Designing a minibinder against a Flavobacterium Panacea domain-containing protein

The binder covers a mostly helical surface of this Panacea domain-containing protein from Flavobacterium, where exposed aromatic and aliphatic side chains lie among lysines and arginines.

Target sequence: MTYTPITIATYFLQKEKDNRTITPMKIIKLVYIAQGWYLALKNGNSLISENAEAWKYGPVIPSLYDRFRNWGSSVINEIPNIDTSIIEKDDLEVLDDVWNNYGDKSGIQLSGKTHEPNTPWSKTWEKARETTKKEDLIIPNSLIMQHYQNLLSVK

Starting minibinder, 68 residues: MDRLLRRIMREFGLSDSFEDEVLRIMEEIFWNIFAAGSPGHDDDDFDDDDLDEDEFIEEFAEKWDAAR

Predicted starting complex, target first:
């Protein structure tokens, strides 16, 4: 099932009792990574209703950037009033696995993982630099899916 | 970023117990770089994407000293 990025972000924010570790950078990268695993595990079905974009310093979900940018590098100290009970149980299982594997990492660590060569971000950024077209900044879900499918096949 | 983290830890002689504080300060610096380069500077949108590590480490040193 497909949800708004803010719905998925709100679910992750709810995972911490005090929300002591989640900064704007961290939540943006967690939702991006969750989209990637979901695409790979659910046959290319999208978790989020929006596309990620390749910005100079990594992949971004623009609606999340706009929503949380006021916290800067500080921990987000509120939980949005969004109903996360609408998330299907099978989809929660994917989100919980993402949290268990990535939730203890900082925003800058997650940013480093998604800003590497040979990633959906790098391929999109290099193409956009060649064409200089802003629409080419959109990271195709097919590139994201392929990347995370390859990570599954390693193990 | 992993290489930059290790370089900072080495240059400042920091044990692993400081890693979380180092990462937090690095994220503060990186967020400011990221936000300053957000959509609104369209003249060089597709410019060189090299991070200047020496400048980054200089800013880290200032913030590290201020946190002490």
């Amino acid at each position: 099932m497909t949800y708004t990025p803010i719905t998925i972000a709100t679910y992750f924010l709810q995972k911490e009792k005090d929300n002591r570790t989640i900064t704007p950078m961290k939540i943006i990268k967690l939702v991006y990574i969750a989209q990637g695993w979901y695409l790979a595990l659910k046959n290319g079905n999208s978790l989020i209703s929006e596309n990620a974009e390749a910005w100079k310093y990594g992949p971004v979900i623009p609606s999340l950037y706009d929503r949380f940018r006021n916290w800067g590098s500080s921990v987000i100290n509120e939980i949005p009033n969004i109903d996360t009970s609408i998330i299907e149980k099978d989809d929660l299982e994917v989100l919980d696995d993402v949290w268990n594997n990535y939730g203890d990492k900082s925003g800058i660590q997650l940013s480093g993982k998604t800003h590497e060569p040979n990633t959906p971000w790098s391929k999109t950024w290099e193409k956009a630099r060649e064409t200089t077209k802003k629409e080419d900044l959109i990271i195709p879900n097919s590139l994201i899916m392929q990347h995370y499918q390859n990570l599954l096949s390693v193990k | 970023m992993d290489r930059l983290l290790r370089r900072i830890m080495r240059e400042f002689g920091l044990s692993d117990s400081f890693e979380d504080e180092v990462l937090r300060i690095m994220e503060e610096i990186f967020w400011n770089i990221f936000a300053a380069g957000s959509p609104g500077h369209d003249d060089d949108d597709f410019d060189d994407d090299d991070l200047d590590e020496d400048e980054f480490i200089e800013e880290f040193a200032e913030k590290w000293d201020a946190a002490r």

The binder's second helix lies across target Met25, Tyr57, Tyr65 and Ile108, and the loop that follows reaches toward target Trp55, Arg129 and Lys134. All structures here, and all verdicts on whether binding gains, loses or holds steady, come from computation rather than measurement. Each variant is made from and compared with the working design, meaning the best so far.

1. What does Asp48→Asn do to a binder loop residue that only grazes target Arg129? Result: Predicted binding is about the same, and the substitution is not kept. Asn48 rests against Arg129, while binder Asp45 loses its salt bridge to target Lys134, so gain and loss may cancel.

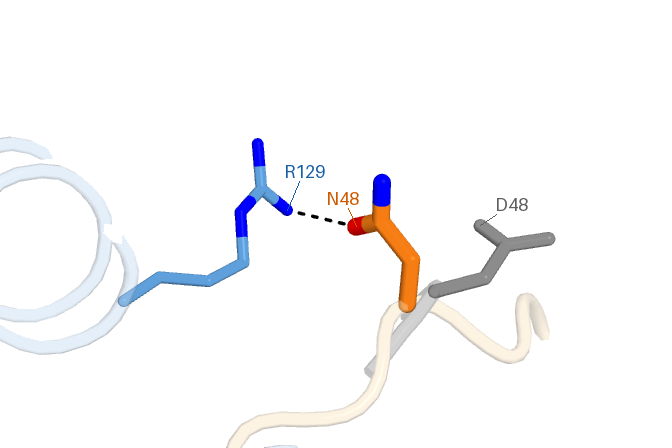
Asp48→Asn beside target Arg129, with the old side chain gray, the new one orange and the target blue. Only one of the repeated predictions is pictured each time, with dashes for its possible hydrogen bonds; some don't hold up in repeat predictions, and the text doesn't count them.

2. How does Glu27→Ala + Glu28→Asn fare in the second helix? Glu27 hydrogen-bonds to target Thr23 and the backbone of Gly107 and Ile108, while Glu28 touches target Ser73. Result: The variant is predicted to bind more weakly. Both new residues hardly reach the target, and binder Leu23 loses its contacts. The missing hydrogen bonds are a likely cause, though neither substitution is isolated.

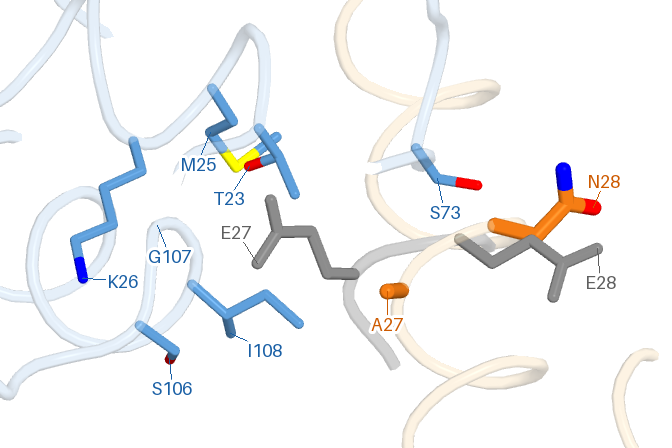
Glu27→Ala + Glu28→Asn near target Thr23, Ser73, Gly107 and Ile108.

3. What follows from Phe30→Ile, where the binder helix sets a ring against target Met25, Tyr57 and Ile108? Result: This is expected to hurt badly. No reliable bound arrangement emerges, so contacts cannot be read. A shorter, branched side chain plausibly cannot span the same hydrophobic patch.

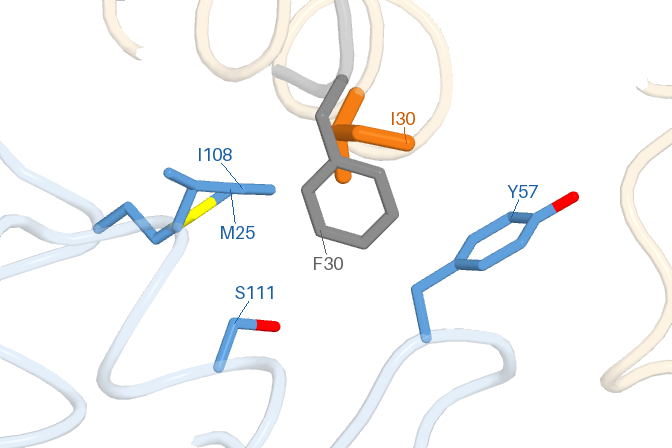
Phe30→Ile among target Met25, Tyr57 and Ile108.

4. What if Glu27→Leu puts a hydrocarbon where the binder's carboxylate meets target Thr23, Gly107 and Ile108? Result: The variant is expected to be a much weaker binder. It cannot be placed on the target with confidence, probably because leucine's side chain accepts no hydrogen bonds.

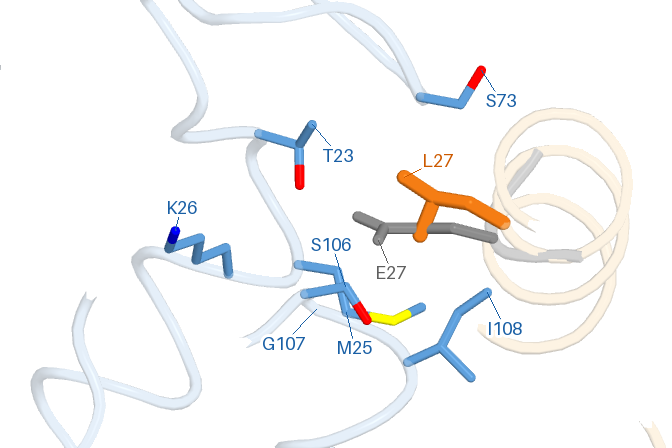
Glu27→Leu near target Thr23, Gly107 and Ile108.

5. What is the effect of Ile33→Thr + Phe46→Tyr? Helix residue Ile33 touches target Tyr57, and loop residue Phe46 lies against target Ala128, Arg129, Thr132 and Leu137. Result: The pair is computed to be highly unfavorable. The binder's placement becomes uncertain. Both substitutions add a hydroxyl to a nonpolar contact, and either could be responsible.

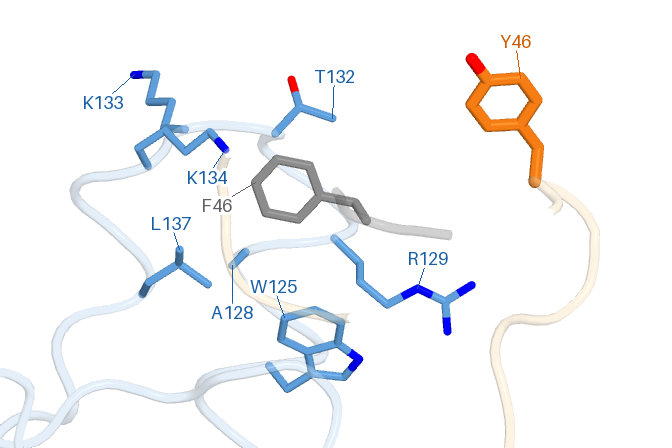
Phe46→Tyr, laid onto the earlier design's pose, near target Ala128, Arg129 and Leu137.

6. How does the helix respond to Leu23→Gln + Glu27→Lys? Leu23 leans on target Ile108 and Gln109, a turn away from the hydrogen bonds of Glu27. Result: The combination is predicted to be harmful. Gln23 has no lasting contact, Lys27 touches only Ile108, and binder Phe30 slips off target Met25 and Tyr57. Lysine's positive amine presumably suits poorly a site that takes a carboxylate.

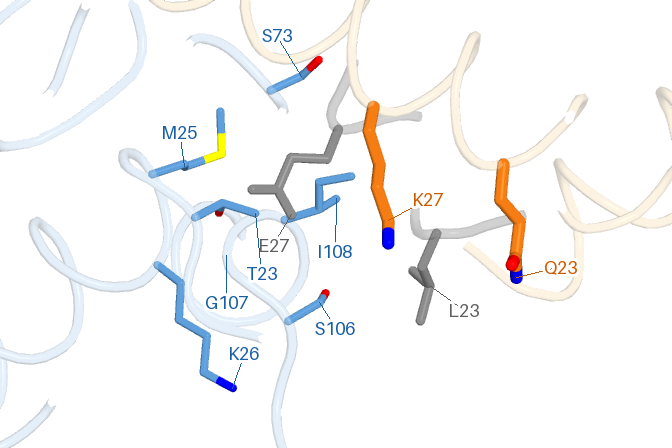
Leu23→Gln + Glu27→Lys near target Thr23, Gly107 and Ile108.

7. What comes of Ala35→Val + Asp44→Phe? Helix residue Ala35 just brushes target Tyr65, and loop residue Asp44 has no steady partner. Result: The variant is predicted to bind more tightly and becomes the working design. Phe44 settles against target Trp125 and Lys134. Binder Phe46 also reaches Trp125, and binder Pro39 gains a backbone hydrogen bond to Lys134, though the Asp45 salt bridge goes. Val35 still only brushes Tyr65, making the new ring the likelier, but unproven, contributor.

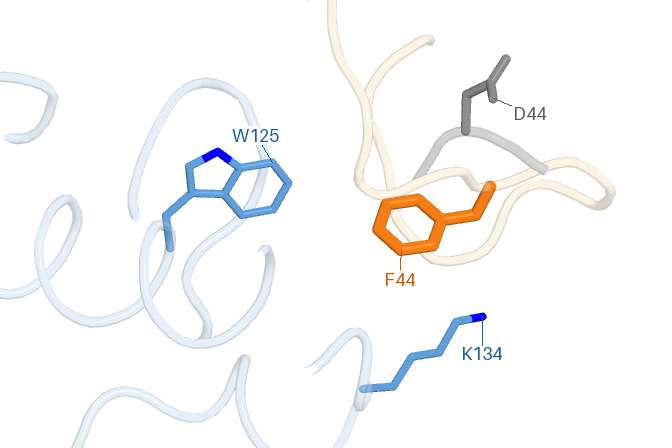
Asp44→Phe by target Trp125 and Lys134, with the old binder laid onto the new pose.

8. What happens when Phe44→Tyr + Phe46→Trp enlarges the two binder rings that touch target Trp125? Result: The pair is predicted to be harmless but no better, and is set aside. Tyr44 trades contact with target Lys134 for a hydrogen bond to the backbone of target Lys56, while Trp46 adds target Lys133, Lys134 and Leu137. These contacts do not explain the lack of gain.

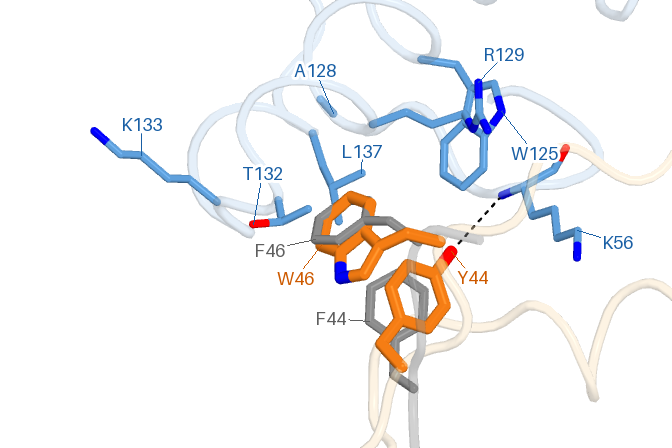
Phe44→Tyr + Phe46→Trp near target Lys56, Trp125 and Arg129.

9. How does Pro39→Ile affect the loop? The proline sits against target Trp55 and Leu137, and its backbone hydrogen-bonds to target Lys134. Result: The design is predicted to bind far more weakly. Ile39 keeps no stable contact, and binder Phe46 loses its backbone bond to target Arg129. Proline's rigid ring may hold the loop in shape.

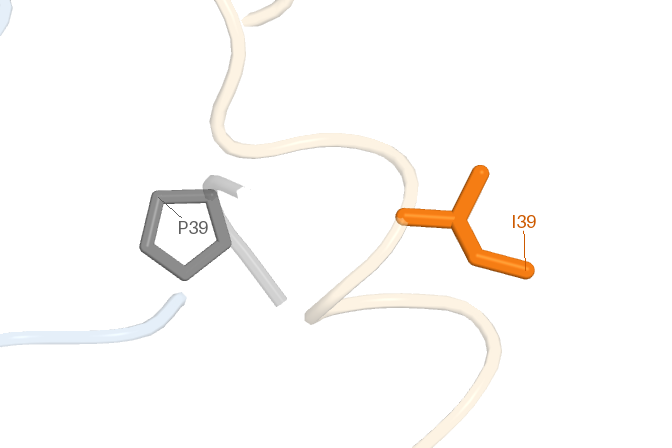
Pro39→Ile, with the old binder laid onto the new pose and no target residue close enough to draw.

10. What does Phe46→Trp do alone, at the loop's contact with target Trp125, Ala128, Arg129 and Thr132? Result: It is expected to help and is carried forward. The larger indole extends to target Lys133, Lys134 and Leu137, likely filling the site more fully. Binder Asp45 gains a backbone bond to target Lys56, while Phe44 leaves Lys134. By inference, Tyr44 offset this benefit in variant 8.

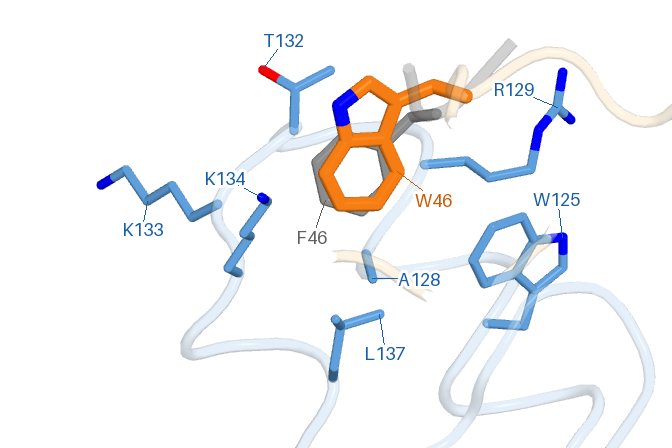
Phe46→Trp among target Trp125, Arg129, Lys134 and Leu137.

11. What about Phe34→Ala + Asp45→Asn? Helix residue Phe34 nestles among target Met25, Trp55, Val60 and Tyr65, and loop residue Asp45 forms a salt bridge with target Lys56. Result: Together they are computed to be unfavorable. Ala34 merely skims target Tyr57, and Asn45 hydrogen-bonds to Lys56 without the charge pairing. Lost hydrophobic burial seems the larger cost.

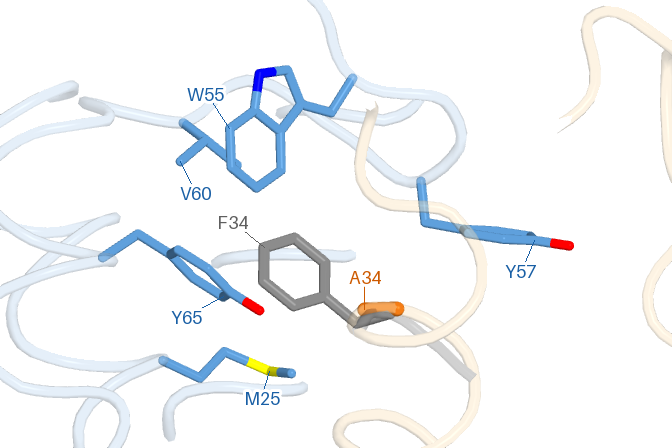
Phe34→Ala among target Met25, Trp55, Val60 and Tyr65.

12. What if Pro39→Glu brings a charge to the loop's contact with target Trp55, Lys134 and Leu137? Result: It is predicted to be very harmful. Glu39 relocates, hydrogen-bonding to target Tyr65 and pairing with target Arg69, while binder Asp45 and Trp46 each lose a contact. New polar bonds apparently cannot repay a rearranged loop.

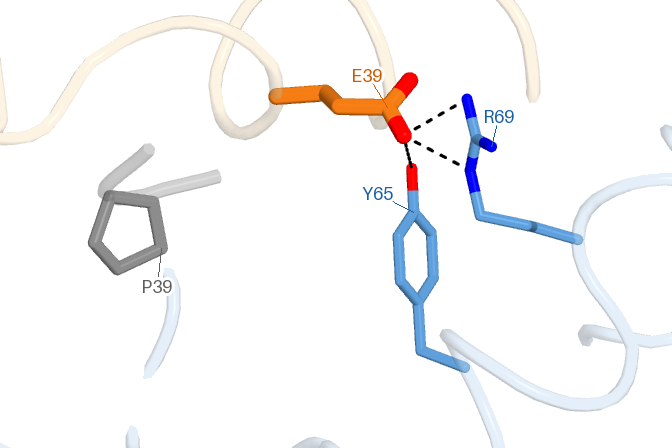
Pro39→Glu by target Tyr65 and Arg69, with the old binder laid onto the new pose.

13. How does Glu28→Thr + Trp31→Tyr play out on the helix? Glu28 touches target Ser73, and Trp31 spreads over target Pro24, Met25, Tyr65, Arg69 and Gly72. Result: This is expected to be a weaker binder. Thr28 retains Ser73, but Tyr31 gives up Pro24, Tyr65 and Arg69, suggesting that the site needs tryptophan's breadth.

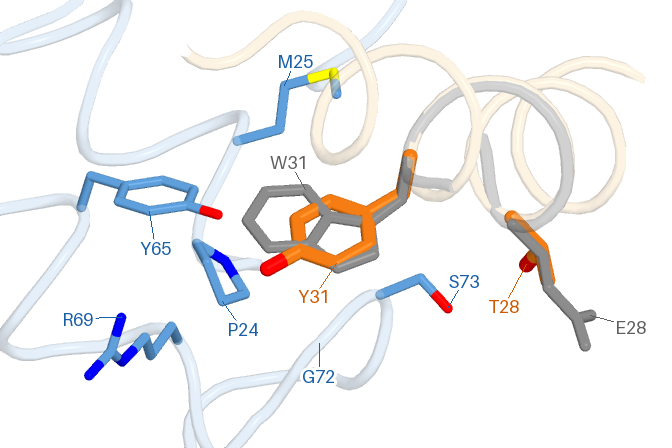
Glu28→Thr + Trp31→Tyr near target Pro24, Tyr65, Arg69 and Ser73.

14. What does Met1→Tyr + Asp48→Gln change? The binder's first residue touches target Ile108 and Gly112, and loop residue Asp48 now rests on target Arg129. Result: The pair is expected to hurt greatly. Tyr1 adds target Ser111 and Gln48 moves to target Lys56, but binder Glu27 loses its hold on Ile108. The bulky ring may disturb that anchor, although the loop substitution could also matter.

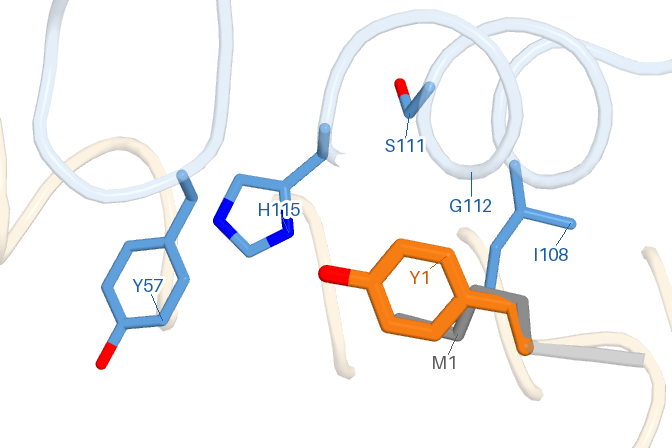
Met1→Tyr near target Ile108, Ser111 and Gly112.

15. What follows when Glu28→Gln + Asp47→Ser removes two negative charges? Helix residue Glu28 touches target Ser73, and loop residue Asp47 bonds through its backbone to target Lys56. Result: The variant is expected to be a stronger binder and becomes the working design. Gln28 keeps Ser73, Ser47 hydrogen-bonds to Lys56, binder Asp49 reaches target Lys56 and Tyr57, and Phe44 regains target Lys134. Less crowded charge may let the acidic loop settle, but neither substitution can be credited alone.

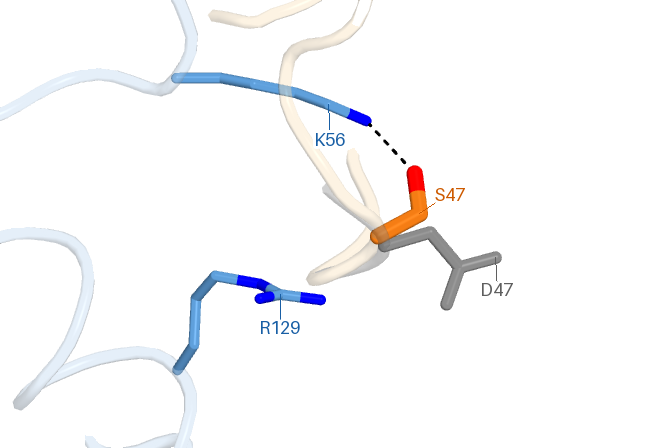
Asp47→Ser near target Lys56 and Arg129.

16. How does the helix take Glu19→Asp + Phe30→Tyr? Glu19 scarcely reaches target Gln109, while Phe30 spans target Met25, Tyr57 and Ile108. Result: The variant is computed to be strongly unfavorable. Asp19 has no steady contact. Tyr30 hydrogen-bonds to target Ser111 and the Tyr57 backbone but stops packing against Tyr57, as does binder Asp49. Accommodating the hydroxyl may displace the ring.

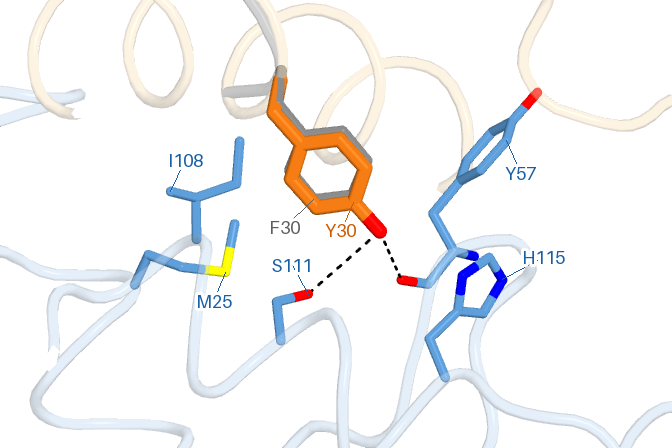
Phe30→Tyr among target Met25, Tyr57, Ile108 and Ser111.

17. What comes of Met1→Ile + Asp45→Met, given that Met1 touches target Ile108 and Gly112 and Asp45 pairs with target Lys56? Result: This design is predicted to bind much more weakly. Ile1 keeps the same partners, whereas Met45 forfeits the salt bridge and binder Pro39 and Phe44 stop packing against target Lys134. That points tentatively to the loop substitution.

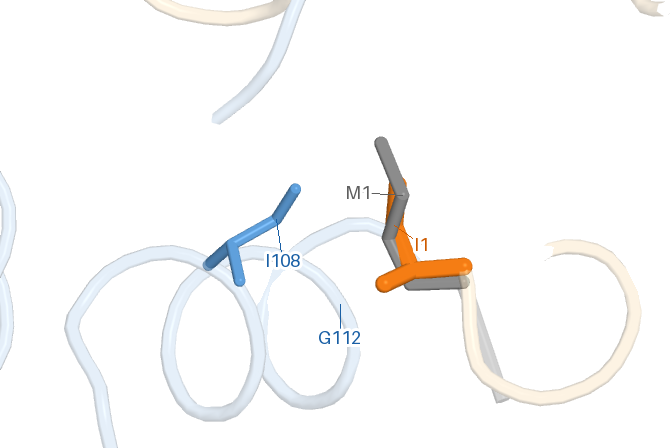
Met1→Ile beside target Ile108 and Gly112.

18. What is the effect of Phe34→Met + Phe44→His? The helix ring contacts target Met25, Trp55, Val60 and Tyr65, and the loop ring contacts target Trp125 and Lys134. Result: The pair is predicted to be severely harmful. Met34 keeps only Tyr65 and His44 only Trp125, so thinner hydrophobic packing at either site or both is a plausible reason.

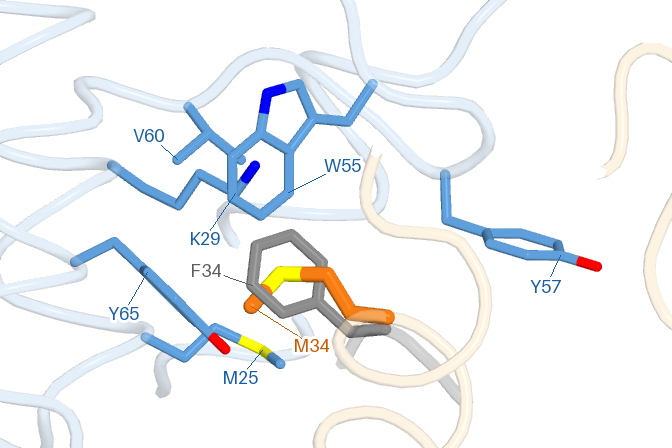
Phe34→Met among target Met25, Trp55, Val60 and Tyr65.

19. What happens with Leu23→Met + Met26→Leu, which swaps two binder helix residues that both lean on target Ile108? Result: The swap is expected to hurt considerably. Met23 disengages, Leu26 hardly meets Ile108, and binder Glu27 loses its hydrogen bond to target Thr23. Composition is unchanged, so side-chain shape probably matters for seating the helix.

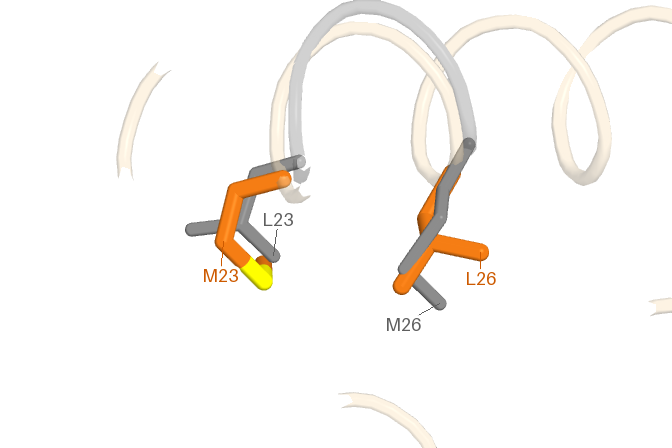
Leu23→Met + Met26→Leu, with the old binder laid onto the new pose and no target residue near enough to draw.

The best design overall is variant 15, which carries Glu28→Gln + Ala35→Val + Asp44→Phe + Phe46→Trp + Asp47→Ser. It is predicted to bind far more tightly than the start, and its interface is modelled with confidence.

Final sequence: MDRLLRRIMREFGLSDSFEDEVLRIMEQIFWNIFVAGSPGHDDFDWSDDDLDEDEFIEEFAEKWDAAR

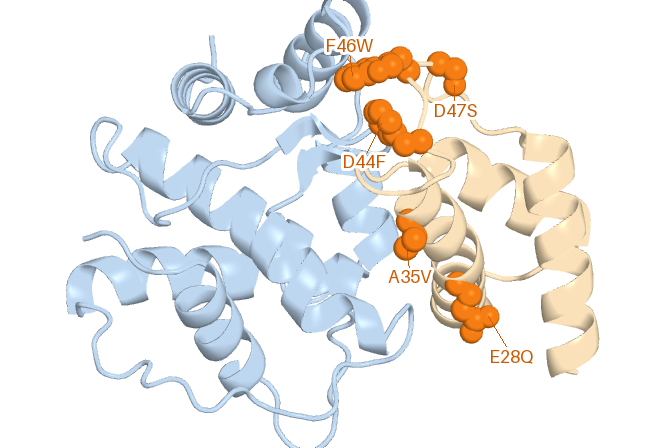
The whole final complex, with the target pale blue, the binder pale orange and the side chains that differ from the start as orange spheres.

What does this target want from a binder? On the helix, the predictions favor a glutamate at 27 to hydrogen-bond with target Thr23 and the backbone of Gly107 and Ile108. Binder Phe30, Trp31 and Phe34 supply an aromatic face over target Met25, Tyr57 and Tyr65, while binder Met1, Leu23 and Met26 enclose target Ile108.

In the binder's loop, they favor proline at 39, phenylalanine at 44 and tryptophan at 46, gathered around target Trp125, Lys134 and Leu137. Aspartate at 45 and serine at 47 engage target Lys56. Of the retained substitutions, only Trp46 is tested alone, so support for the others comes from pairs.

The predictions disfavor removing the carboxylate at 27, replacing Pro39 or shrinking the helix's aromatic side chains. On the evidence of paired substitutions, they also argue against swapping Leu23 and Met26 or adding hydroxyls to the rings at 30, 44 and 46, even where a new hydrogen bond appears.